Side-chain swaps in a nanobody designed against RaiA

The target is the ribosome-associated translation inhibitor RaiA from a Candidatus Woesearchaeota archaeon: MAKEIPDQEIIQFIGLKELEPMEQETVQRLTTENYTKIKRDLKNITSLKVHVKTYKKEGEQKKFSLHVQAIYPGGTIESNRSHDFELPRAIHKAFNDIKEQIHHKLHTDTNREKAYE

The starting nanobody, numbered sequentially along its chain, is: QVQLVESGGGLVQTGGSLRLSCAASGRISSIFLMGWFRQAPGKEREFVSSIVRSTGATFYANSVKGRFTISRDNAKNTVYLQMNSLKAEDTAVYYCAATRITESIRLTPDAFDYWGQGTQVTVSS

Computed backbone of the complex, before any changes:
């Protein structure tokens, strides 16, 4: 399957319709803030998918689950275990996971760059 | 319910600069993304640049990266497009566009709910 073409969906949100309007705004805002930082480090990123799930048992506080995928020609970097009762915290956990994986990849790739001194 | 008014178009020589403005009015609190498209004669409307109102996150078409800068002034409900190093191929009608909260950020005309009437930019030798 061919890689994504630049004029497709840059950021896709899944599960947004199930959220309250202020929660939708929070997901969109924090995602676009993090996308800018991710693109600086993963320069060949083609798209970002953010899937928000909610879980609510009778009598319990709603809990949020985040699955984030950063898609690029070399594959997909994903975070799929971020949970929290507070939506901003769940989002931060997911994007921190993504950024840490990117930084690990960059350290592995830059070993050659250090040799170019 | 949302009106967009562009200004700042005109005639400029190759290598020159122009700054476009787009003022939004009406029920603008629901507007998530504002940006610019352009349409040259005989061509389809194409994405130029956009900005997320609340965060300032920006998107650019590859053809304008490094030459064009989008910015916002939320106090004035206005978005600007600074166009530098203009080329003949930048000649087009430039349209301001805006959209509300969506399930994706897409850079195609059908993803935008509101449009201005356009301002002509002409780049000559």
């Amino acid at each position: 399957m061919a890689k994504e073409i630049p004029d497709q969906e840059i950021i896709q949100f899944i599960g947004l319709k199930e959220l309250e309007p202020m929660e939708q705004e929070t997901v969109q805002r924090l995602t676009t803030e993090n996308y800018t930082k991710i693109k600086r480090d993963l320069k060949n990123i083609t798209s970002l998918k953010v899937h928000v799930k909610t879980y609510k048992k009778e009598g319990e506080q709603k809990k949020f689950s985040l699955h984030v995928q950063a898609i690029y020609p070399g594959g997909t970097i994903e975070s799929n275990r971020s949970h929290d009762f507070e939506l901003p915290r769940a989002i931060h956990k997911a994007f921190n996971d993504i950024k840490e994986q990117i930084h690990h990849k960059l350290h592995t790739d830059t070993n050659r760059e250090k040799a170019y001194e | 319910q949302v009106q967009l008014v562009e200004s700042g178009g005109g005639l400029v020589q190759t290598g020159g600069s122009l700054r476009l403005s787009c003022a939004a009015s009406g029920r603008i609190s629901s507007i998530f993304l504002m940006g610019w498209f352009r349409q040259a004669p005989g061509k389809e409307r194409e994405f130029v640049s956009s900005i997320v109102r609340s965060t300032g996150a920006t998107f650019y078409a590859n053809s304008v990266k490094g030459r064009f800068t989008i910015s916002r002034d939320n106090a004035k409900n206005t978005v600007y497009l600074q166009m530098n190093s203009l080329k003949a191929e930048d000649t087009a009608v430039y349209y301001c566009a805006a959209t509300r909260i969506t399930e994706s950020i897409r850079l195609t005309p059908d993803a935008f709910d509101y449009w201005g009437q356009g301002t002509q930019v002409t780049v000559s030798s």

Every structure here, and every gain, loss or tie, is a computational estimate rather than a measurement.

Problem: The binder's V52, in CDR2, only grazes the target's T32. What is your verdict on V52Y: a help, a hindrance or neither for predicted binding?

Solution: A hindrance. The candidate has no reliable docking position, so we keep the starting design. Valine already reaches the target's helix, and there may be no room for a tyrosine ring.

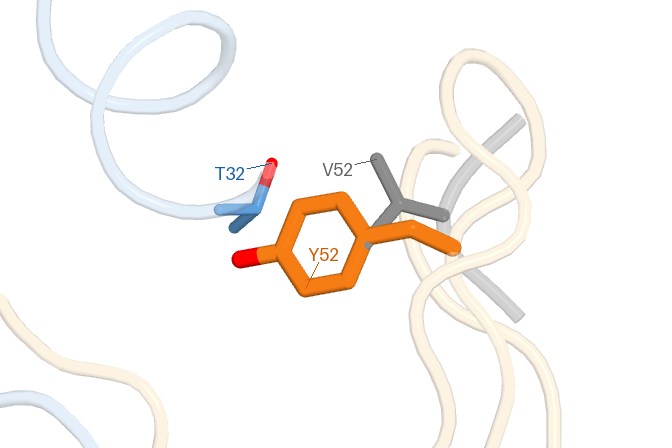
V52Y beside target T32, with the old side chain in gray, the new one in orange and target residues in blue. In every panel, a dashed line is a polar contact in that particular model; some don't hold up in repeat predictions, and the text doesn't count them.

Problem: F59 in CDR2 rests against the target's I10, I11 and Y35, while S104 in CDR3 touches the target's E9. With F59I+S104V, is predicted binding tightened or loosened?

Solution: Loosened, by the look of it, and the binder's placement becomes uncertain. Isoleucine may cover the hydrophobic patch less well than a flat ring, and valine cannot hydrogen-bond to glutamate as serine can. Either swap could be responsible.

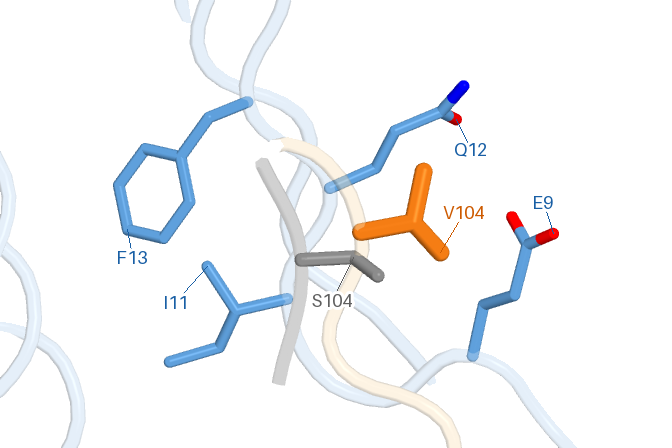
S104V with target E9, I11, Q12 and F13.

Problem: I105 in CDR3 forms backbone hydrogen bonds with the target's I10 and I11, and lies against its I11 and F13. Tighter or looser predicted binding after I105N?

Solution: Looser, with no convincing bound arrangement. Asparagine has the same backbone groups, so the likely trouble is a polar amide sitting among the greasy side chains of the target's strand.

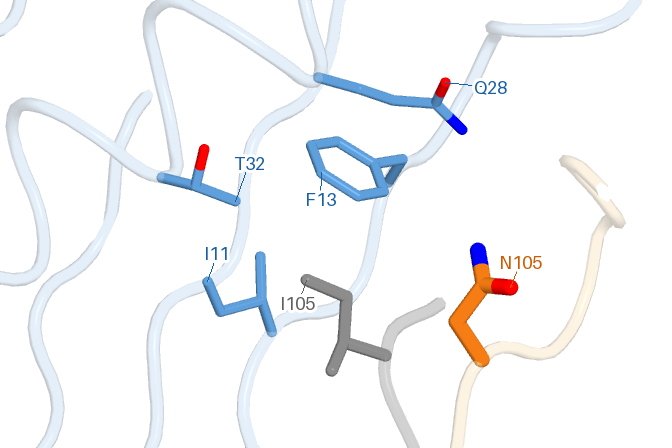
I105N overlaid on the earlier design's pose, with target I11, F13, Q28 and T32.

Problem: I101 in CDR3 leans on the target's Q28. Would you expect the I101N candidate to bind more weakly or more strongly than the starting design?

Solution: More strongly, most likely, and it becomes the best design so far. N101 makes no lasting contact with the target, but its neighbor T102 now meets target Q28. The loop may settle a little differently, though the contacts offer only a thin explanation.

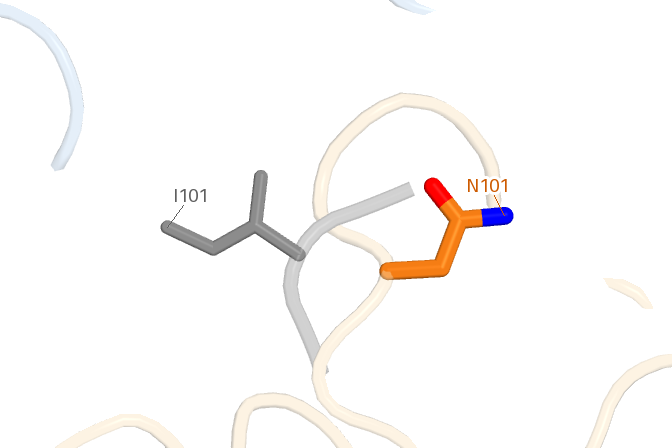
I101N with the old binder overlaid on the new pose and no target residue near enough to draw.

Problem: I31 in CDR1 has no consistent target contact. E103 in CDR3 pairs its backbone with the target's F13 and forms a salt bridge to its K17. Is I31T+E103M a predicted help, a hindrance or neither?

Solution: A help, and both swaps carry forward. M103 keeps the backbone bond and lies along target L16 and K17, while T31 makes no regular contact and T102 lets go of target Q28. Methionine suits leucine and the hydrocarbon stem of lysine, which may offset the lost salt bridge, but neither swap can take the credit alone.

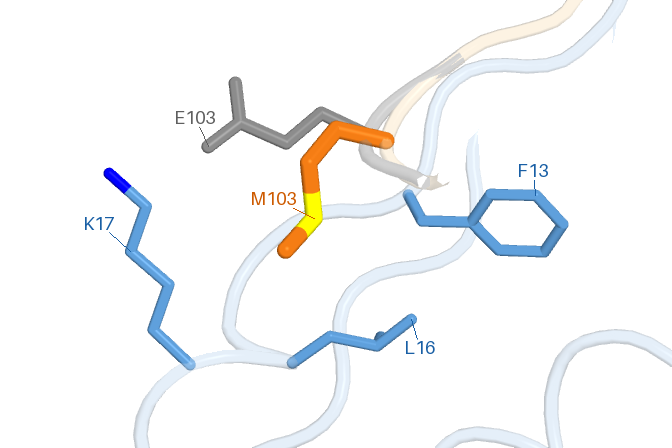
E103M with target F13, L16 and K17.

Problem: F32 in CDR1 touches the target's Q28, and F59 sits against its Y35. Does F32Y+F59Y tighten or loosen modelled binding?

Solution: It loosens it greatly, and the candidate finds no dependable pose. Each swap adds just a hydroxyl. At position 59 that could push a polar group into a hydrophobic patch, although this pair cannot tell us which ring is at fault.

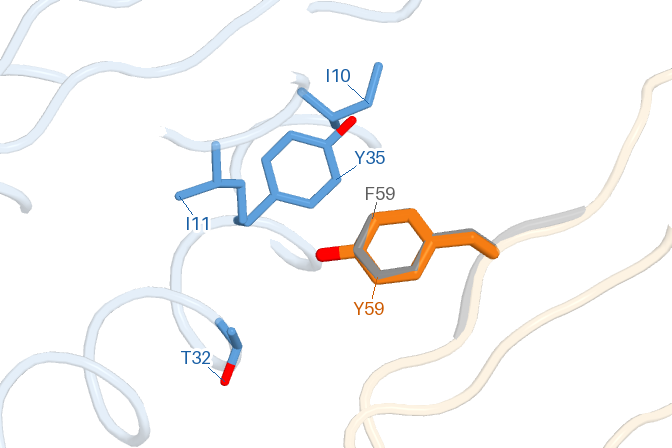
F59Y overlaid on the earlier design's pose, with target I10, I11, T32 and Y35.

Problem: F59 contacts the target's Y35, and S104 both touches and hydrogen-bonds to its E9. Tighter or looser in the prediction after F59L+S104Y?

Solution: Much looser, with no trustworthy placement on the target. The candidate gives up an aromatic contact and puts a bulky ring where a small serine fits beside the target's strand. Both could plausibly hurt.

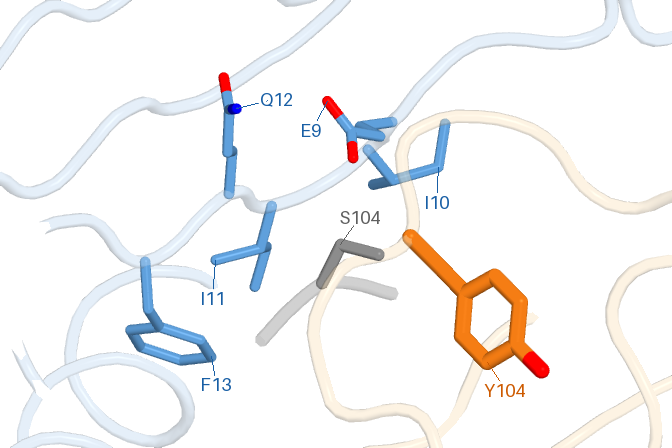
S104Y overlaid on the earlier design's pose, with target E9, I10, I11, Q12 and F13.

Problem: In CDR2, S54 has no stable target contact and A57 touches the target's T32. In CDR3, N101 also lacks a regular partner. Would S54H+A57L+N101I be expected to bind more weakly or more strongly than the best design so far?

Solution: More strongly, and all three swaps stay. H54 lies against target R29 and hydrogen-bonds to target T32, L57 reaches target Y35 and T36, and the restored I101 meets target Q28 with both its side chain and a backbone hydrogen bond.

Other contacts rearrange. The binder's V52 settles onto target T32, and T55 trades target R29 for E33, while F32 leaves target Q28 and T108 leaves target D7. The longer CDR2 side chains probably cover the helix more fully, but the gain belongs to the swaps as a group.

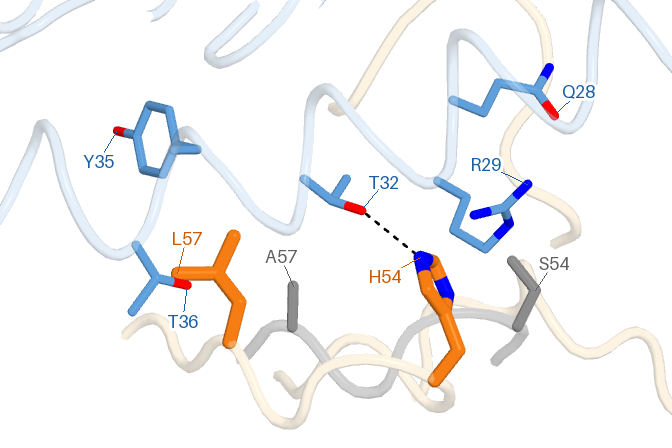
A57L and S54H with target Q28, R29, T32, Y35 and T36.

Problem: L107 in CDR3 nestles against the target's I5 and I10. Your verdict on L107P for computed binding: help, hindrance or neither?

Solution: A large hindrance. The binder shifts, and P107 touches target Q8 instead. F32 picks up target Q28 and S104 moves from target E9 to Q12, but framework residue F47 loses target I5 and L57 loses target T36. Proline is short and constrains the backbone, so it probably cannot reproduce leucine's hydrophobic grip.

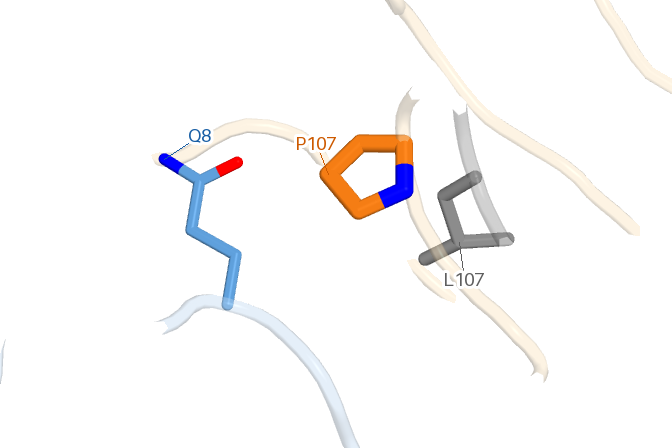
L107P beside target Q8, with the old binder overlaid on the new pose.

Problem: I101 touches the target's Q28 and bonds to it through the backbone. With I101L, is predicted binding tightened or loosened?

Solution: Loosened, and by a lot. L101 keeps the same contacts, yet F47 parts from target I5 and H54 loses its hydrogen bond to target T32. Moving the side-chain branch may alter how the binder sits. The local contacts do not explain so large a drop, especially since asparagine did well here in an earlier design.

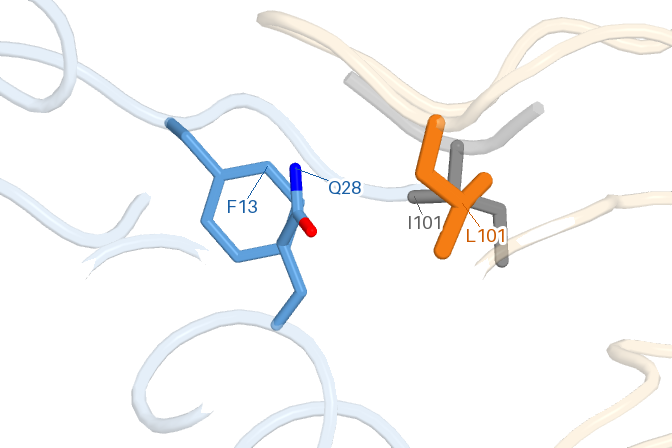
I101L with target F13 and Q28.

Problem: L57 lies against the target's Y35 and T36. Tighter or looser modelled binding after L57K?

Solution: Far looser, and no clear docking position emerges. Lysine probably brings a charge into a spot that suits a nonpolar side chain, and the target's K39, a turn further along the helix, could add repulsion.

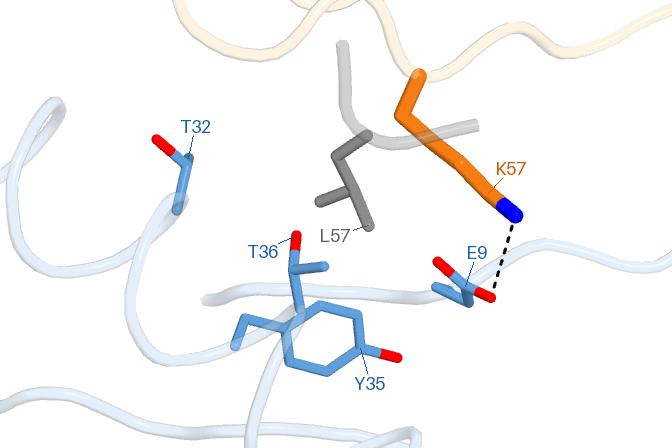
L57K with target E9, T32, Y35 and T36.

Problem: F32 now has no persistent target contact, while M103 bonds to the backbone of the target's F13 and touches its L16. Would F32Y+M103E be predicted to bind more weakly or more strongly than the best design so far?

Solution: Probably neither; they are roughly equal, so we keep F32 and M103. Y32 stays clear of the target, and E103 retains the backbone bond while regaining the salt bridge to target K17. Unless the swaps cancel each other, position 103 seems to work through either charge pairing or hydrophobic contact. The tie also casts suspicion on F59Y in the earlier tyrosine pair, though F32 was touching the target then.

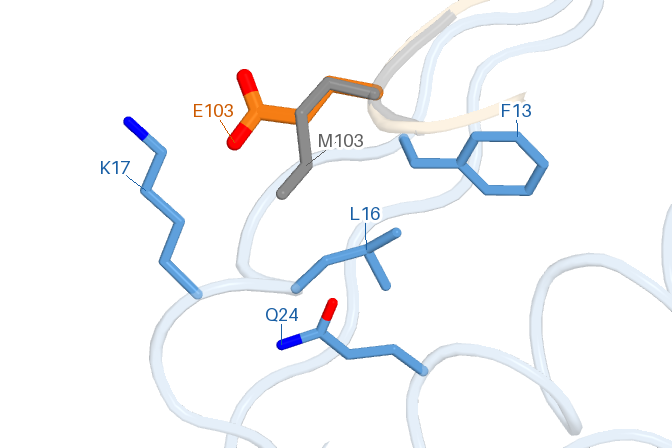
M103E with target F13, L16, K17 and Q24.

Problem: V52 now sits against the target's T32. Does the prediction make V52H a help, a hindrance or neither?

Solution: A major hindrance, leaving the binder without a credible pose. Histidine and tyrosine have both fared poorly here, which suggests that the gap next to target T32 is too narrow for a ring.

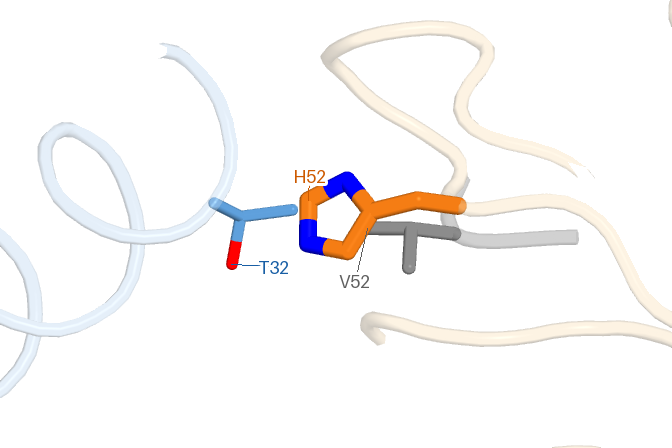
V52H beside target T32.

Problem: F59 contacts the target's I10 and Y35. With F59L alone, is computed binding tightened or loosened?

Solution: Loosened, it seems. L59 touches target K39 instead, and V52 loses target T32. This time the swap is isolated, and hydrophobicity alone looks insufficient. Phenylalanine's broad ring probably spans the target's strand and helix in a way leucine cannot.

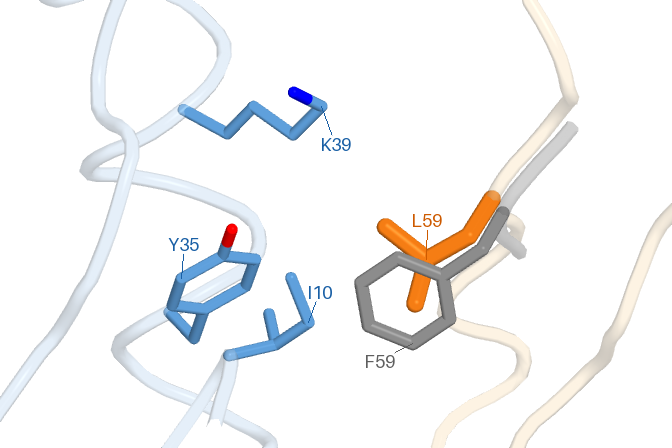
F59L with target I10, Y35 and K39.

Problem: T55 in CDR2 rests on the target's T32 and E33. Tighter or looser predicted binding after T55V?

Solution: Tighter, and this is now the best design so far. V55 touches the same target residues. Valine has nearly threonine's shape, with a methyl in place of the hydroxyl. Since T55 has no hydrogen bond to the target at this stage, valine may fill the space without the cost of burying a polar group.

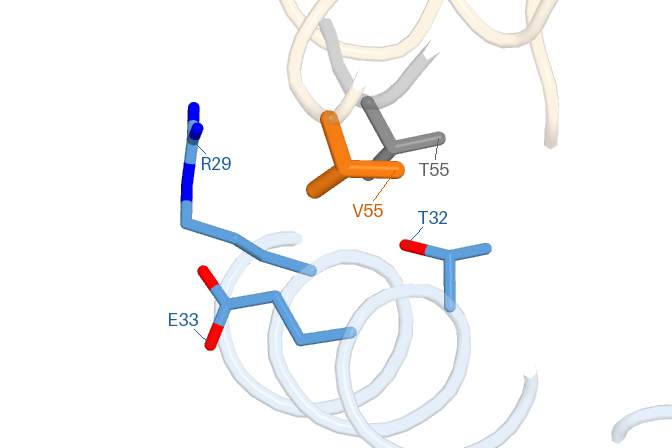
T55V with target R29, T32 and E33.

Problem: T31 only brushes the target's E25 and Q28, while L57 sits on its Y35 and T36. Would you expect T31D+L57P to bind more weakly or more strongly than the best design so far?

Solution: Much more weakly, most likely. D31 just skims target Q28, and P57 touches target T32 in place of Y35 and T36. The hydrogen bonds from binder S30 to target E25 and from binder H54 to target T32 disappear. Aspartate may be repelled by target E25, and proline may distort CDR2, but we cannot divide the blame.

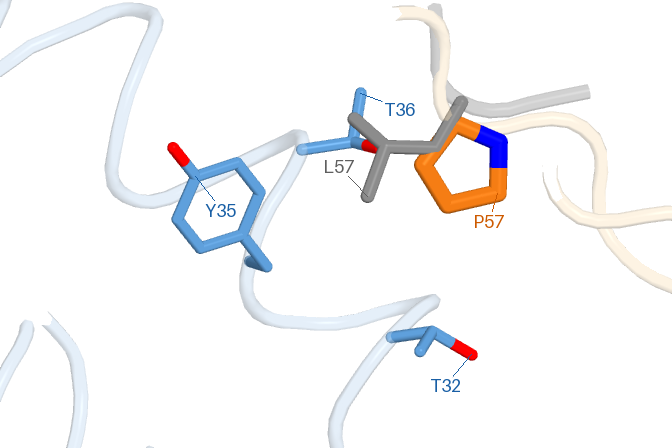
L57P with target T32, Y35 and T36.

Problem: S104 touches the target's E9. I105 pairs its backbone with the target's I10 and I11 and rests its side chain on the latter. Is S104D+I105A a help, a hindrance or neither for predicted binding?

Solution: A severe hindrance, with no reliable bound position. Aspartate puts a negative charge beside target E9, and alanine removes most of a hydrophobic side chain. Either could unsettle the pairing between CDR3 and the target's strand.

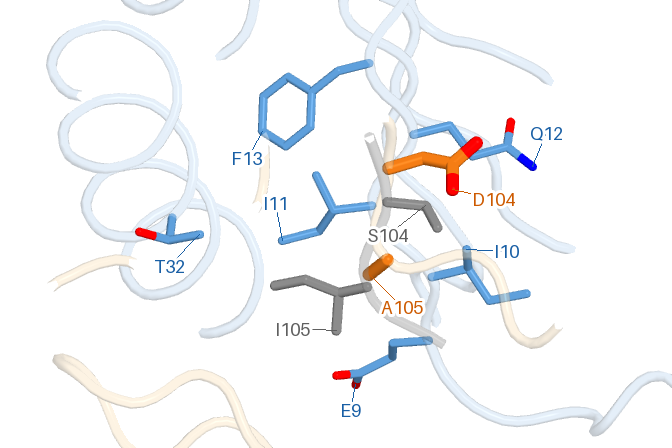
I105A and S104D with target E9, I10, I11, Q12, F13 and T32.

The best design overall is the T55V candidate, which differs from the start by I31T+S54H+T55V+A57L+E103M. It is predicted to bind far better than the starting nanobody, with a confidently modelled interface. Its sequence is: QVQLVESGGGLVQTGGSLRLSCAASGRISSTFLMGWFRQAPGKEREFVSSIVRHVGLTFYANSVKGRFTISRDNAKNTVYLQMNSLKAEDTAVYYCAATRITMSIRLTPDAFDYWGQGTQVTVSS

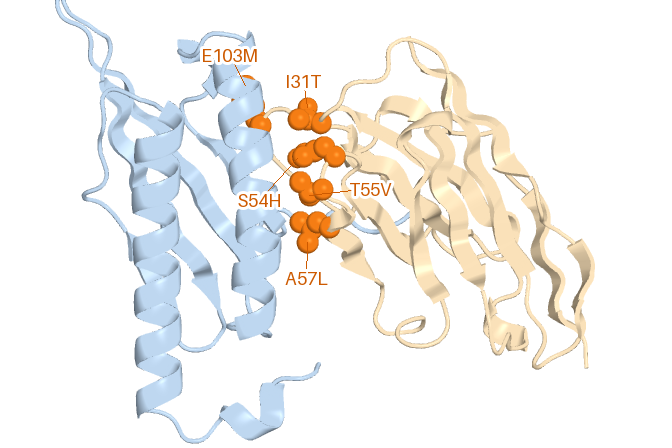
The whole final complex, with the target in pale blue, the binder in pale orange and the side chains that differ from the start as orange spheres.

So what does this target want? Along its strand, the predictions favor backbone pairing from binder positions 103 and 105, with hydrophobic I105 and L107 covering target I11 and I10. Methionine or glutamate appears acceptable at 103. Small, neutral S104 stays beside target E9, which R106 also touches, although its replacements were only tried alongside other swaps.

On the helical face, the predictions favor compact valines at binder positions 52 and 55, a histidine at 54 that can hydrogen-bond to target T32, leucine at 57 against target Y35 and T36, and phenylalanine at 59 bridging target I10 and Y35. Binder I101 and T102 hold target Q28 through backbone hydrogen bonds, and binder S30 bonds to target E25.

The predictions argue against rings at binder position 52, lysine at 57, leucine at 59 or 101, asparagine at 105 and proline at 107. On weaker evidence from paired swaps, they also discourage proline at 57, aspartate near target E9 or E25, and trimming the side chain at 105.